The target is nephrocystin 1 from Boreoeutheria.

Target sequence: MLARRQRDPLQALRRRNQELKQQVDSLLSESQLKEALEPNKRQHIYQRCIQLKQAIDENKNALQKLSKADESAPVANYNQRKEEEHTLLDKLTQQLQGLAVTISRENITEYASFLPFFFLF

Starting nanobody (VHH), numbered sequentially along the chain: QVQLVESGGGLVQPGGSLRLSCVASGFSSSSIFLLGWGWFRQAPGKEREGLSRITDSYKATTSYSDSVKGRFTISRDNAKNTVYLQMNSLKPEDTAVYYCAREGIGIETGEEEYYWGQGTQVTVSS

Co-folded model of the target and the binder:
């Protein structure tokens, strides 16, 4: 009977995150084209970016809540698998951040290795 | 409308401790990438001084100015839209108005956006 619990909430979130990754990769590829600088294309890219950010944020929230609901589930490396999904969502977020900067600044490329843009003033 | 509200300031004797909180509200999470939080202070007649920062990433990164390193600790609870500053071993020179800040990047502008609280007074005096 335990084998009939085929769905794993963490595994379902991992699948959704892989779908998000594919969509982010596709948007990044589209943004590399010269026509991405056209106003209509730029606006379309911003709207897709907003939609993907919202989906990423929803999955971050669902992932954060997962441990409270499923602590009784015996899944090997559960915490490591959760951490991997958080790391992926952070990476996708950073990629969308970079896209927003690049499109707005017409090829200004700033790598995540640059700190301290987090210091205000 | 975005608002940051600090609390937890007050009068404390030297060597004492205070815990500041800052709650943010009014962000459109779909229109801005939130990057992190910072704590700042400004004493009368002095320039505003950066004290500490913490990133929004899952594995948060923190940093501190030399003037507070070892005495102050930043932490956050992003589910509650809140940042904290635990201040220990307070000195009279820590007397200032303390401000929290929220940093983000606007999606359609690609520009850094900074949001400030109104400040909370901390006075360290016997």
């Amino acid at each position: 009977m335990l084998a009939r619990r085929q769905r794993d909430p963490l595994q379902a979130l991992r699948r959704r995150n892989q779908e998000l990754k594919q969509q982010v990769d596709s948007l990044l590829s589209e943004s590399q084209l010269k026509e991405a600088l056209e106003p209509n294309k730029r606006q379309h890219i911003y709207q897709r970016c907003i939609q993907l950010k919202q989906a990423i944020d929803e999955n971050k929230n669902a992932l954060q809540k997962l441990s409270k609901a499923d602590e009784s589930a015996p899944v090997a490396n559960y915490n490591q698998r959760k951490e991997e999904e958080h790391t992926l969502l952070d990476k996708l977020t950073q990629q969308l951040q970079g896209l927003a900067v690049t499109i707005s600044r017409e090829n200004i490329t700033e790598y995540a290795s640059f700190l301290p843009f987090f210091f205000l003033f | 409308q975005v608002q940051l509200v600090e609390s937890g300031g007050g009068l404390v004797q030297p060597g004492g401790s205070l815990r500041l909180s800052c709650v943010a509200s009014g962000f459109s999470s779909s229109s801005i990438f939130l990057l992190g939080w910072g704590w700042f202070r400004q004493a009368p007649g002095k320039e505003r001084e950066g004290l500490s920062r913490i990133t929004d990433s899952y594995k948060a990164t923190t940093s501190y100015s030399d003037s507070v390193k070892g005495r102050f600790t930043i932490s956050r609870d992003n589910a509650k839209n809140t940042v904290y500053l635990q201040m220990n071993s307070l000195k009279p020179e820590d007397t200032a108005v303390y401000y929290c800040a929220r940093e983000g990047i606007g999606i359609e502008t690609g520009e850094e956006e900074y949001y400030w609280g109104q400040g909370t007074q901390v006075t360290v005096s016997s």

All structures here are predictions, and every effect on binding is judged from the computed interface, not measured.

The first variant puts tyrosine in place of Phe33 and phenylalanine in place of Leu34, both in the binder's CDR1. Predicted affinity class: severely compromised. Phe33 lies against the target's Cys49, Lys53, Thr93, Leu96 and Gln97, while Leu34 only grazes Gln97. The variant cannot be placed reliably on the target. A hydroxyl may be hard to accommodate among these helical residues, but either mutation could be responsible. The starting design remains the running best.

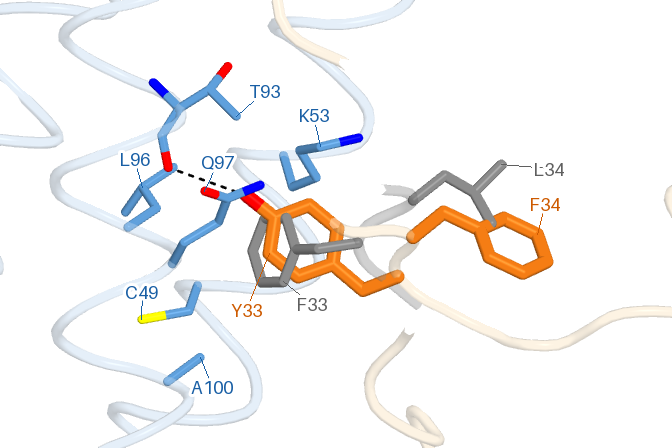
Tyrosine in place of Phe33 and phenylalanine in place of Leu34, with old side chains in gray, new ones in orange and target residues, including Cys49, Lys53 and Gln97, in blue. Here and below, any dashes link polar atoms that lie close in one sampled model; some don't hold up in repeat predictions, and the text doesn't count them.

Modeling suggests that, with tyrosine in place of Ser30 in CDR1, the binder loses much of its affinity. The serine just reaches the target's Ile50 and Lys53, and no dependable binding mode emerges for the variant. Light contact evidently need not mean there is room for a large ring.

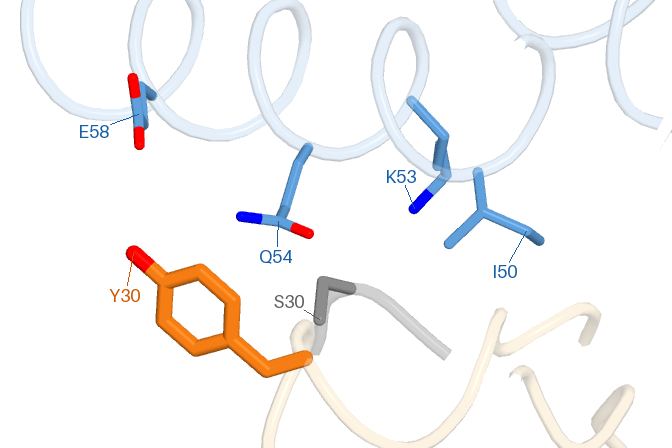
Tyrosine in place of Ser30, near target Ile50, Lys53, Gln54 and Glu58.

With leucine in place of Arg102 in CDR3, the predicted affinity falls sharply. The arginine has no lasting contact with the target, so the contacts do not explain why the complex becomes uncertain. An indirect role in shaping CDR3 is possible.

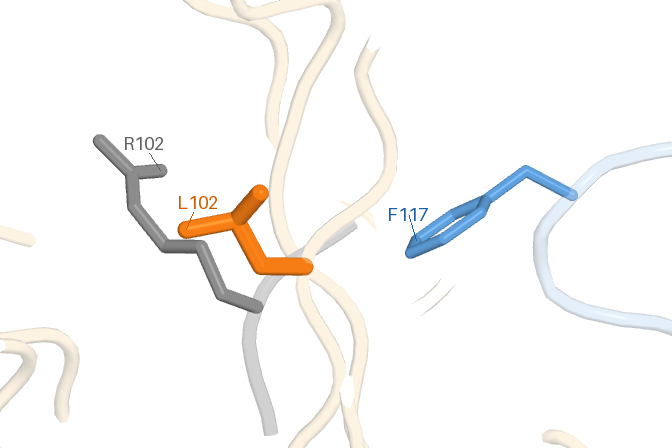
Leucine in place of Arg102, with target Phe117.

Predicted affinity class for leucine in place of both Tyr58 in CDR2 and Ala101 in CDR3: severely compromised. Tyr58 rests against the target's Glu83 and His86 and makes a backbone hydrogen bond to Asp90, whereas Ala101 has no regular partner on the target. The variant's placement is unresolved. Leucine may suit that polar patch poorly, although added bulk at position 101 could also matter.

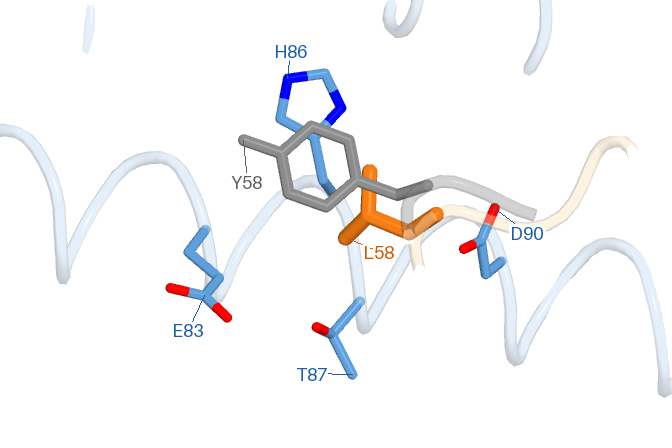
Leucine in place of Tyr58, overlaid on the earlier design's pose beside target Glu83, His86, Thr87 and Asp90.

Modeling suggests that, with tyrosine in place of Ile107 and tryptophan in place of Tyr114, the binder loses a great deal of affinity. Of these CDR3 residues, Ile107 meets the target's Cys49, Ile50 and Lys53, and Tyr114 meets its Leu120. Both replacements are larger and might crowd their sites, but the variant gives no trustworthy complex in which to check this.

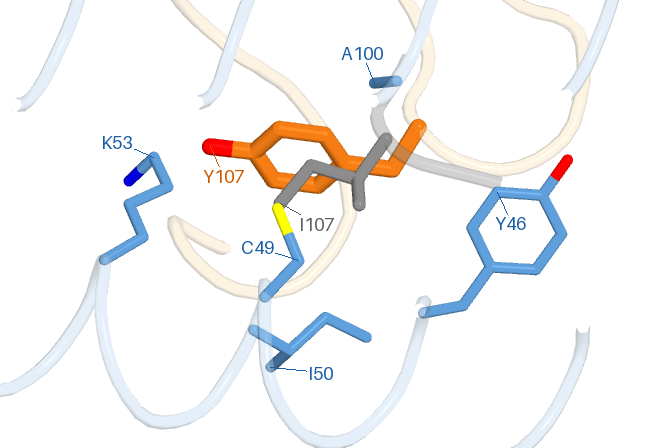
Tyrosine in place of Ile107, overlaid on the earlier pose near target Tyr46, Cys49, Ile50 and Lys53.

With isoleucine in place of Ser29 in CDR1 and proline in place of Glu108 in CDR3, the computed affinity falls steeply. Ser29 makes a backbone hydrogen bond to target Lys53. Glu108 lies against target Tyr46, hydrogen-bonds to Gln43, and forms backbone bonds to Tyr46 and Ser104. The new contacts cannot be assigned. Proline lacks an amide hydrogen and restricts the backbone, which could upset this network, though its effect is not separated from that of the isoleucine.

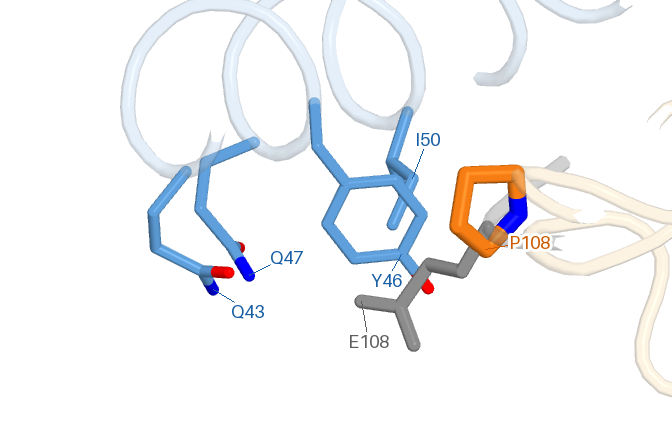
Proline in place of Glu108, with target Gln43, Tyr46, Gln47 and Ile50.

Predicted affinity class for valine in place of the binder's Phe33: severely compromised. The phenyl ring spans the target surface from Cys49 and Lys53 to Thr93, Leu96 and Gln97, and with valine the binder finds no well-defined seat. Valine is hydrophobic too, so this single mutation suggests that the ring's reach and shape matter.

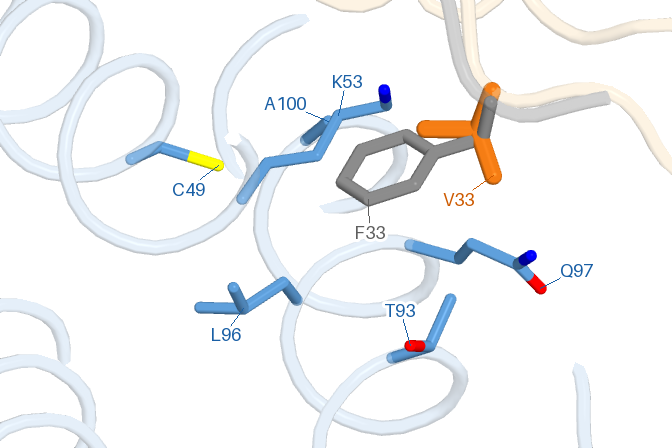
Valine in place of Phe33, overlaid on the earlier pose among target Cys49, Lys53, Thr93, Leu96 and Gln97.

Modeling suggests that, with isoleucine in place of Leu35 in CDR1 and aspartate in place of Tyr58 in CDR2, the binder loses affinity heavily. Leu35 normally touches target Phe118, and Tyr58 sits by the acidic Glu83 and Asp90. The variant's orientation is uncertain. Repulsion of the new carboxylate is a plausible cause, but the altered branching at position 35 may contribute.

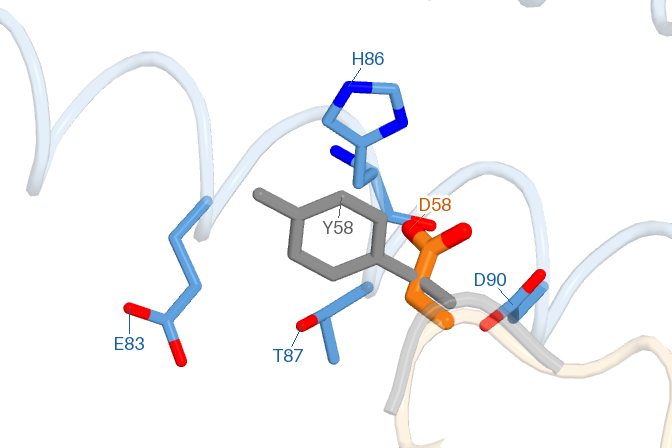
Aspartate in place of Tyr58, overlaid on the earlier pose beside target Glu83, His86 and Asp90.

With tryptophan in place of Gly110 in CDR3, the predicted affinity falls far below that of the running best. The glycine forms backbone hydrogen bonds to the target's Ser104 and Arg105, while the variant yields no credible bound arrangement. So close an approach of the main chain probably leaves little space for an indole.

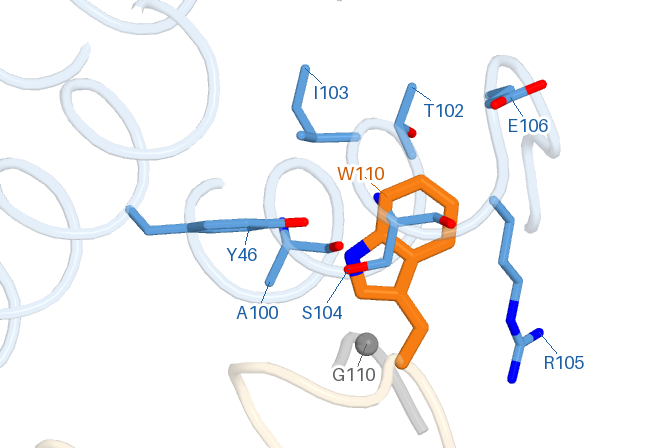
Tryptophan in place of Gly110, overlaid on the earlier pose near target Tyr46, Ser104 and Arg105.

Predicted affinity class for histidine in place of the binder's Tyr58: essentially unaltered. Histidine keeps the packing against target His86 and the backbone bond to Asp90, and it adds hydrogen bonds to Glu83 and His86. Meanwhile, the binder's Lys59 loses its salt bridge to Glu83. A polar ring seems to suit this patch, with gains and losses perhaps cancelling. The mutation is not carried forward.

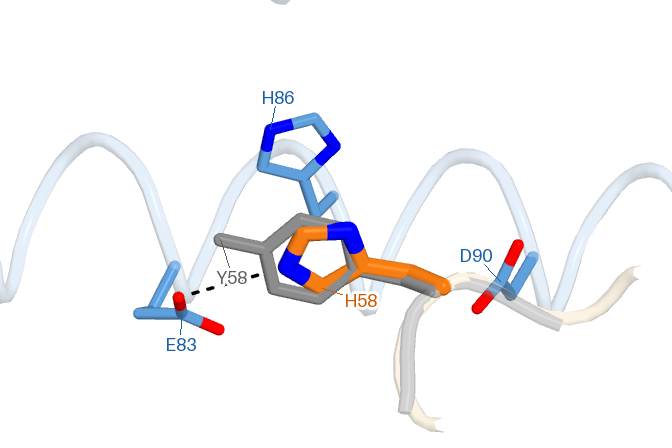
Histidine in place of Tyr58, with target Glu83, His86 and Asp90.

Modeling suggests that, with methionine in place of Glu103 in CDR3, the binder retains about the same affinity. The glutamate lies against Phe117 and Phe118 in a target loop, whereas methionine makes no persistent contact. Neither that packing nor the charge appears essential in this design, and offering the rings a hydrophobic side chain brings no benefit. Glu103 stays.

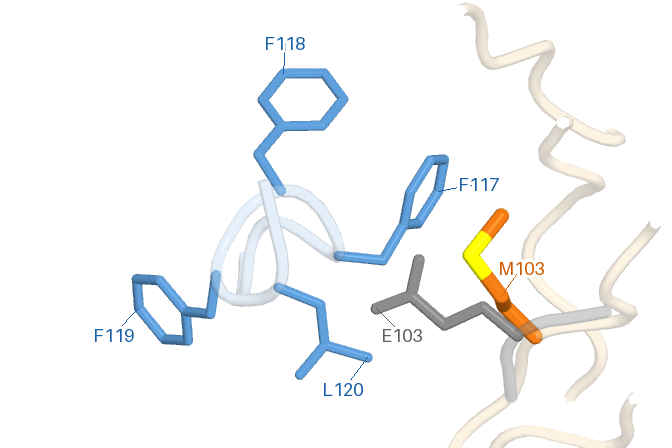
Methionine in place of Glu103, with target Phe117, Phe118, Phe119 and Leu120.

With tyrosine in place of Ser30 and leucine in place of Ile107, the binder's expected affinity falls sharply. Both original residues sit by the target's Ile50 and Lys53, with Ile107 also reaching Cys49, and the variant has no reliable placement. Tyrosine at position 30 already causes a large predicted loss alone, so the result says little about the leucine.

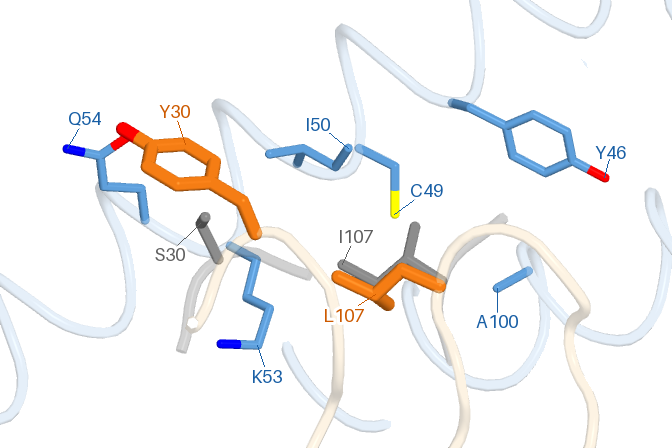
Leucine in place of Ile107 and tyrosine in place of Ser30, overlaid on the earlier pose near target Cys49, Ile50, Lys53 and Gln54.

Predicted affinity class for glutamine in place of the binder's Gly110: severely compromised. The complex again becomes too uncertain to show whether the backbone bonds to target Ser104 and Arg105 survive. A flexible polar side chain fares poorly, as the bulky aromatic one does, which suggests a need for glycine's small size or its backbone freedom.

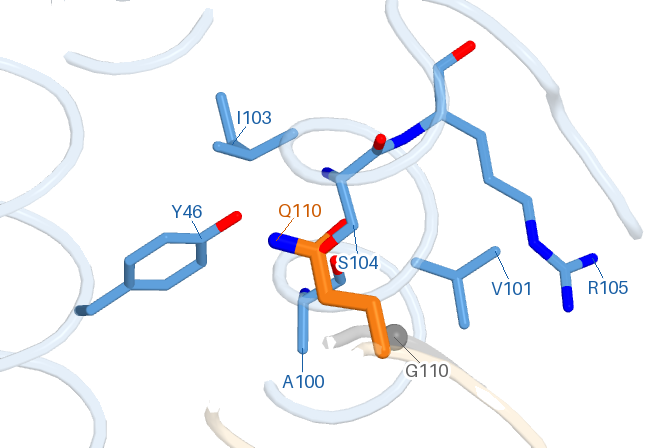
Glutamine in place of Gly110, overlaid on the earlier pose near target Tyr46, Val101, Ser104 and Arg105.

Modeling suggests that, with methionine in place of Tyr58, the binder loses much of its affinity. Tyrosine's defined position by target Glu83, His86 and Asp90 gives way to an unresolved complex. Here position 58 changes alone, and the contrast with histidine suggests that a flexible nonpolar chain cannot stand in for a polar ring.

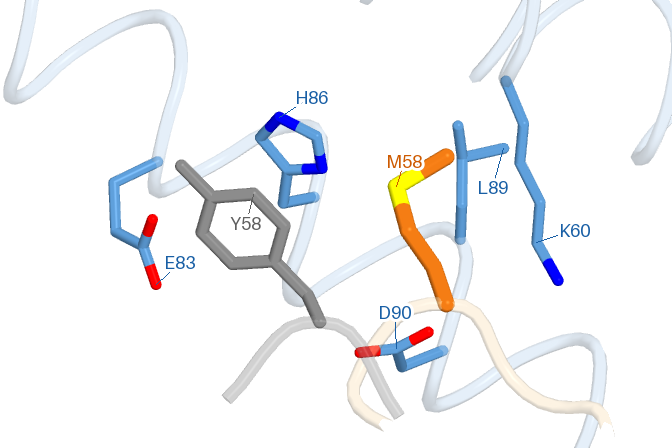
Methionine in place of Tyr58, with target Lys60, Glu83, His86, Leu89 and Asp90.

With proline in place of Leu35 in CDR1 and serine in place of Thr55 in CDR2, the predicted affinity rises. Both old side chains press against target Phe118. Pro35 only brushes Gln97 and Phe118, Ser55 has no consistent target contact, and the binder's Glu108 loses its backbone bonds to Tyr46 and Ser104. These contacts do not explain the gain. Proline might hold CDR1 in a useful shape, but neither mutation is tested alone. Both are carried forward in the new running best.

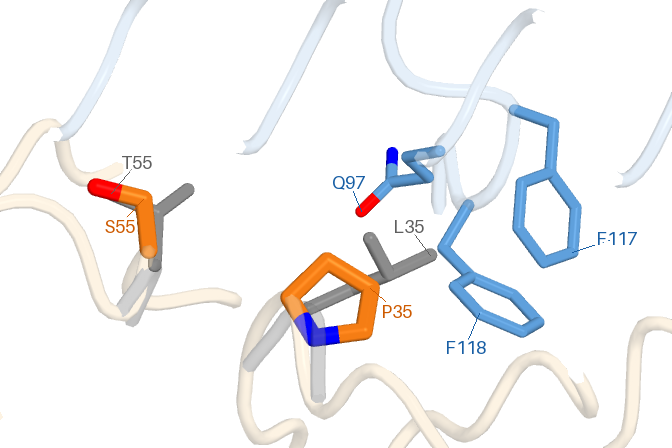
Proline in place of Leu35 and serine in place of Thr55, with target Gln97, Phe117 and Phe118.

Modeling suggests that, with methionine in place of Glu113 in CDR3, the binder gains affinity over the running best. The glutamate skims target Phe117, and methionine lightly touches both Phe117 and Phe118. Elsewhere in the binder, Ile105 gains packing against Phe118, while Ile107 loses it against Lys53. Removing a charge beside the aromatic rings may help CDR3 settle against them. Met113 joins Pro35 and Ser55 in the running best.

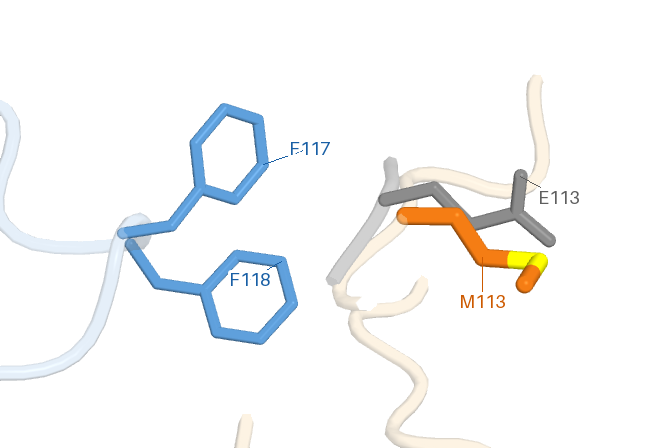
Methionine in place of Glu113, with target Phe117 and Phe118.

With arginine in place of Ser57 in CDR2 and valine in place of Ile107 in CDR3, the computed affinity falls steeply. Ser57 sits at the edge of contact with target Asp90, and Ile107 lies against Cys49 and Ile50. Arginine could in principle pair with the aspartate, but no dependable complex supports that. Its bulk, valine's shorter reach, or both may be the cause, and neither mutation is kept.

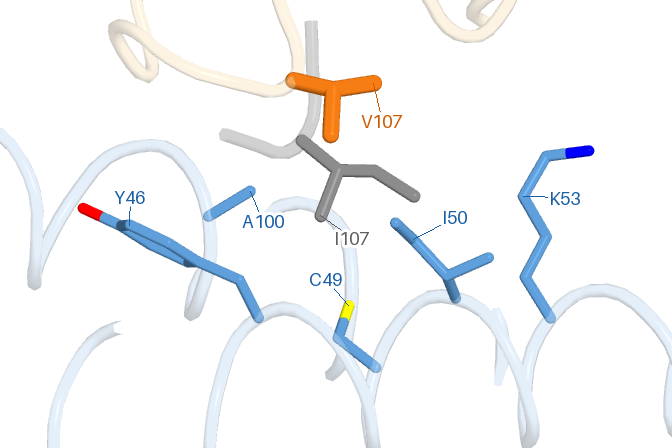
Valine in place of Ile107, overlaid on the earlier pose near target Tyr46, Cys49, Ile50 and Lys53.

Predicted affinity class for phenylalanine in place of Tyr58 and aspartate in place of Glu103: severely compromised. In the running best, Tyr58 still meets the target's Glu83, His86 and Asp90, and Glu103 touches Phe118. The variant's binding mode is unclear. Losing the hydroxyl would fit a need for a polar ring at position 58. However, tolerance of methionine at position 103 does not establish tolerance of the shorter aspartate, so the cause remains open.

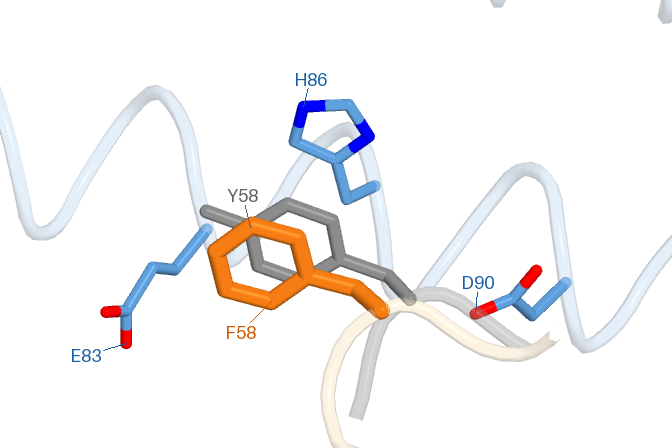
Phenylalanine in place of Tyr58, overlaid on the earlier pose beside target Glu83, His86 and Asp90.

The best design overall carries proline in place of Leu35, serine in place of Thr55 and methionine in place of Glu113. It is predicted to bind far better than the starting design, and its interface is modeled with confidence.

Final sequence: QVQLVESGGGLVQPGGSLRLSCVASGFSSSSIFLPGWGWFRQAPGKEREGLSRISDSYKATTSYSDSVKGRFTISRDNAKNTVYLQMNSLKPEDTAVYYCAREGIGIETGEEMYYWGQGTQVTVSS

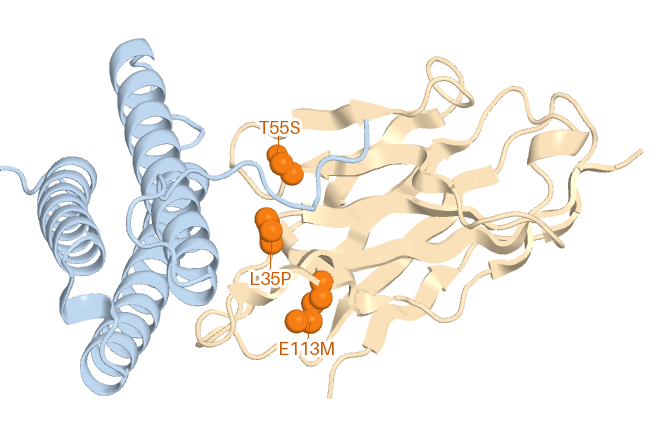
The whole final complex, with the target in pale blue, the binder in pale orange and the side chains that differ from the start as orange spheres.

Against the target's helices, the predictions favor keeping the starting side chains. Binder position 33 is best served by phenylalanine, whose ring reaches target Cys49, Lys53, Thr93, Leu96 and Gln97. Position 58 favors a ring able to hydrogen-bond, tyrosine or histidine, beside target Glu83, His86 and Asp90. Position 110 favors glycine, although its initial backbone bonds are not among the final contacts. Ile107 against target Cys49 and Ile50, and Glu108 against Tyr46, Gln47 and Ile50, also look worth keeping, with the caution that each is changed only alongside another mutation.

Around the target's Phe117 and Phe118, the predictions allow more change. In the final design, the binder's Pro35, Arg53, Glu103, Ile105, Glu112 and Tyr114 gather around Phe118, and Glu112 also forms a salt bridge with target Arg105. The favored changes lie in this region: proline at 35 together with serine at 55, and uncharged methionine at 113.

The predictions argue against valine at binder position 33, methionine at 58, tyrosine at 30, and glutamine or tryptophan at 110. They also disfavor leucine in place of Arg102, so a residue without a lasting target contact should not be assumed free to change.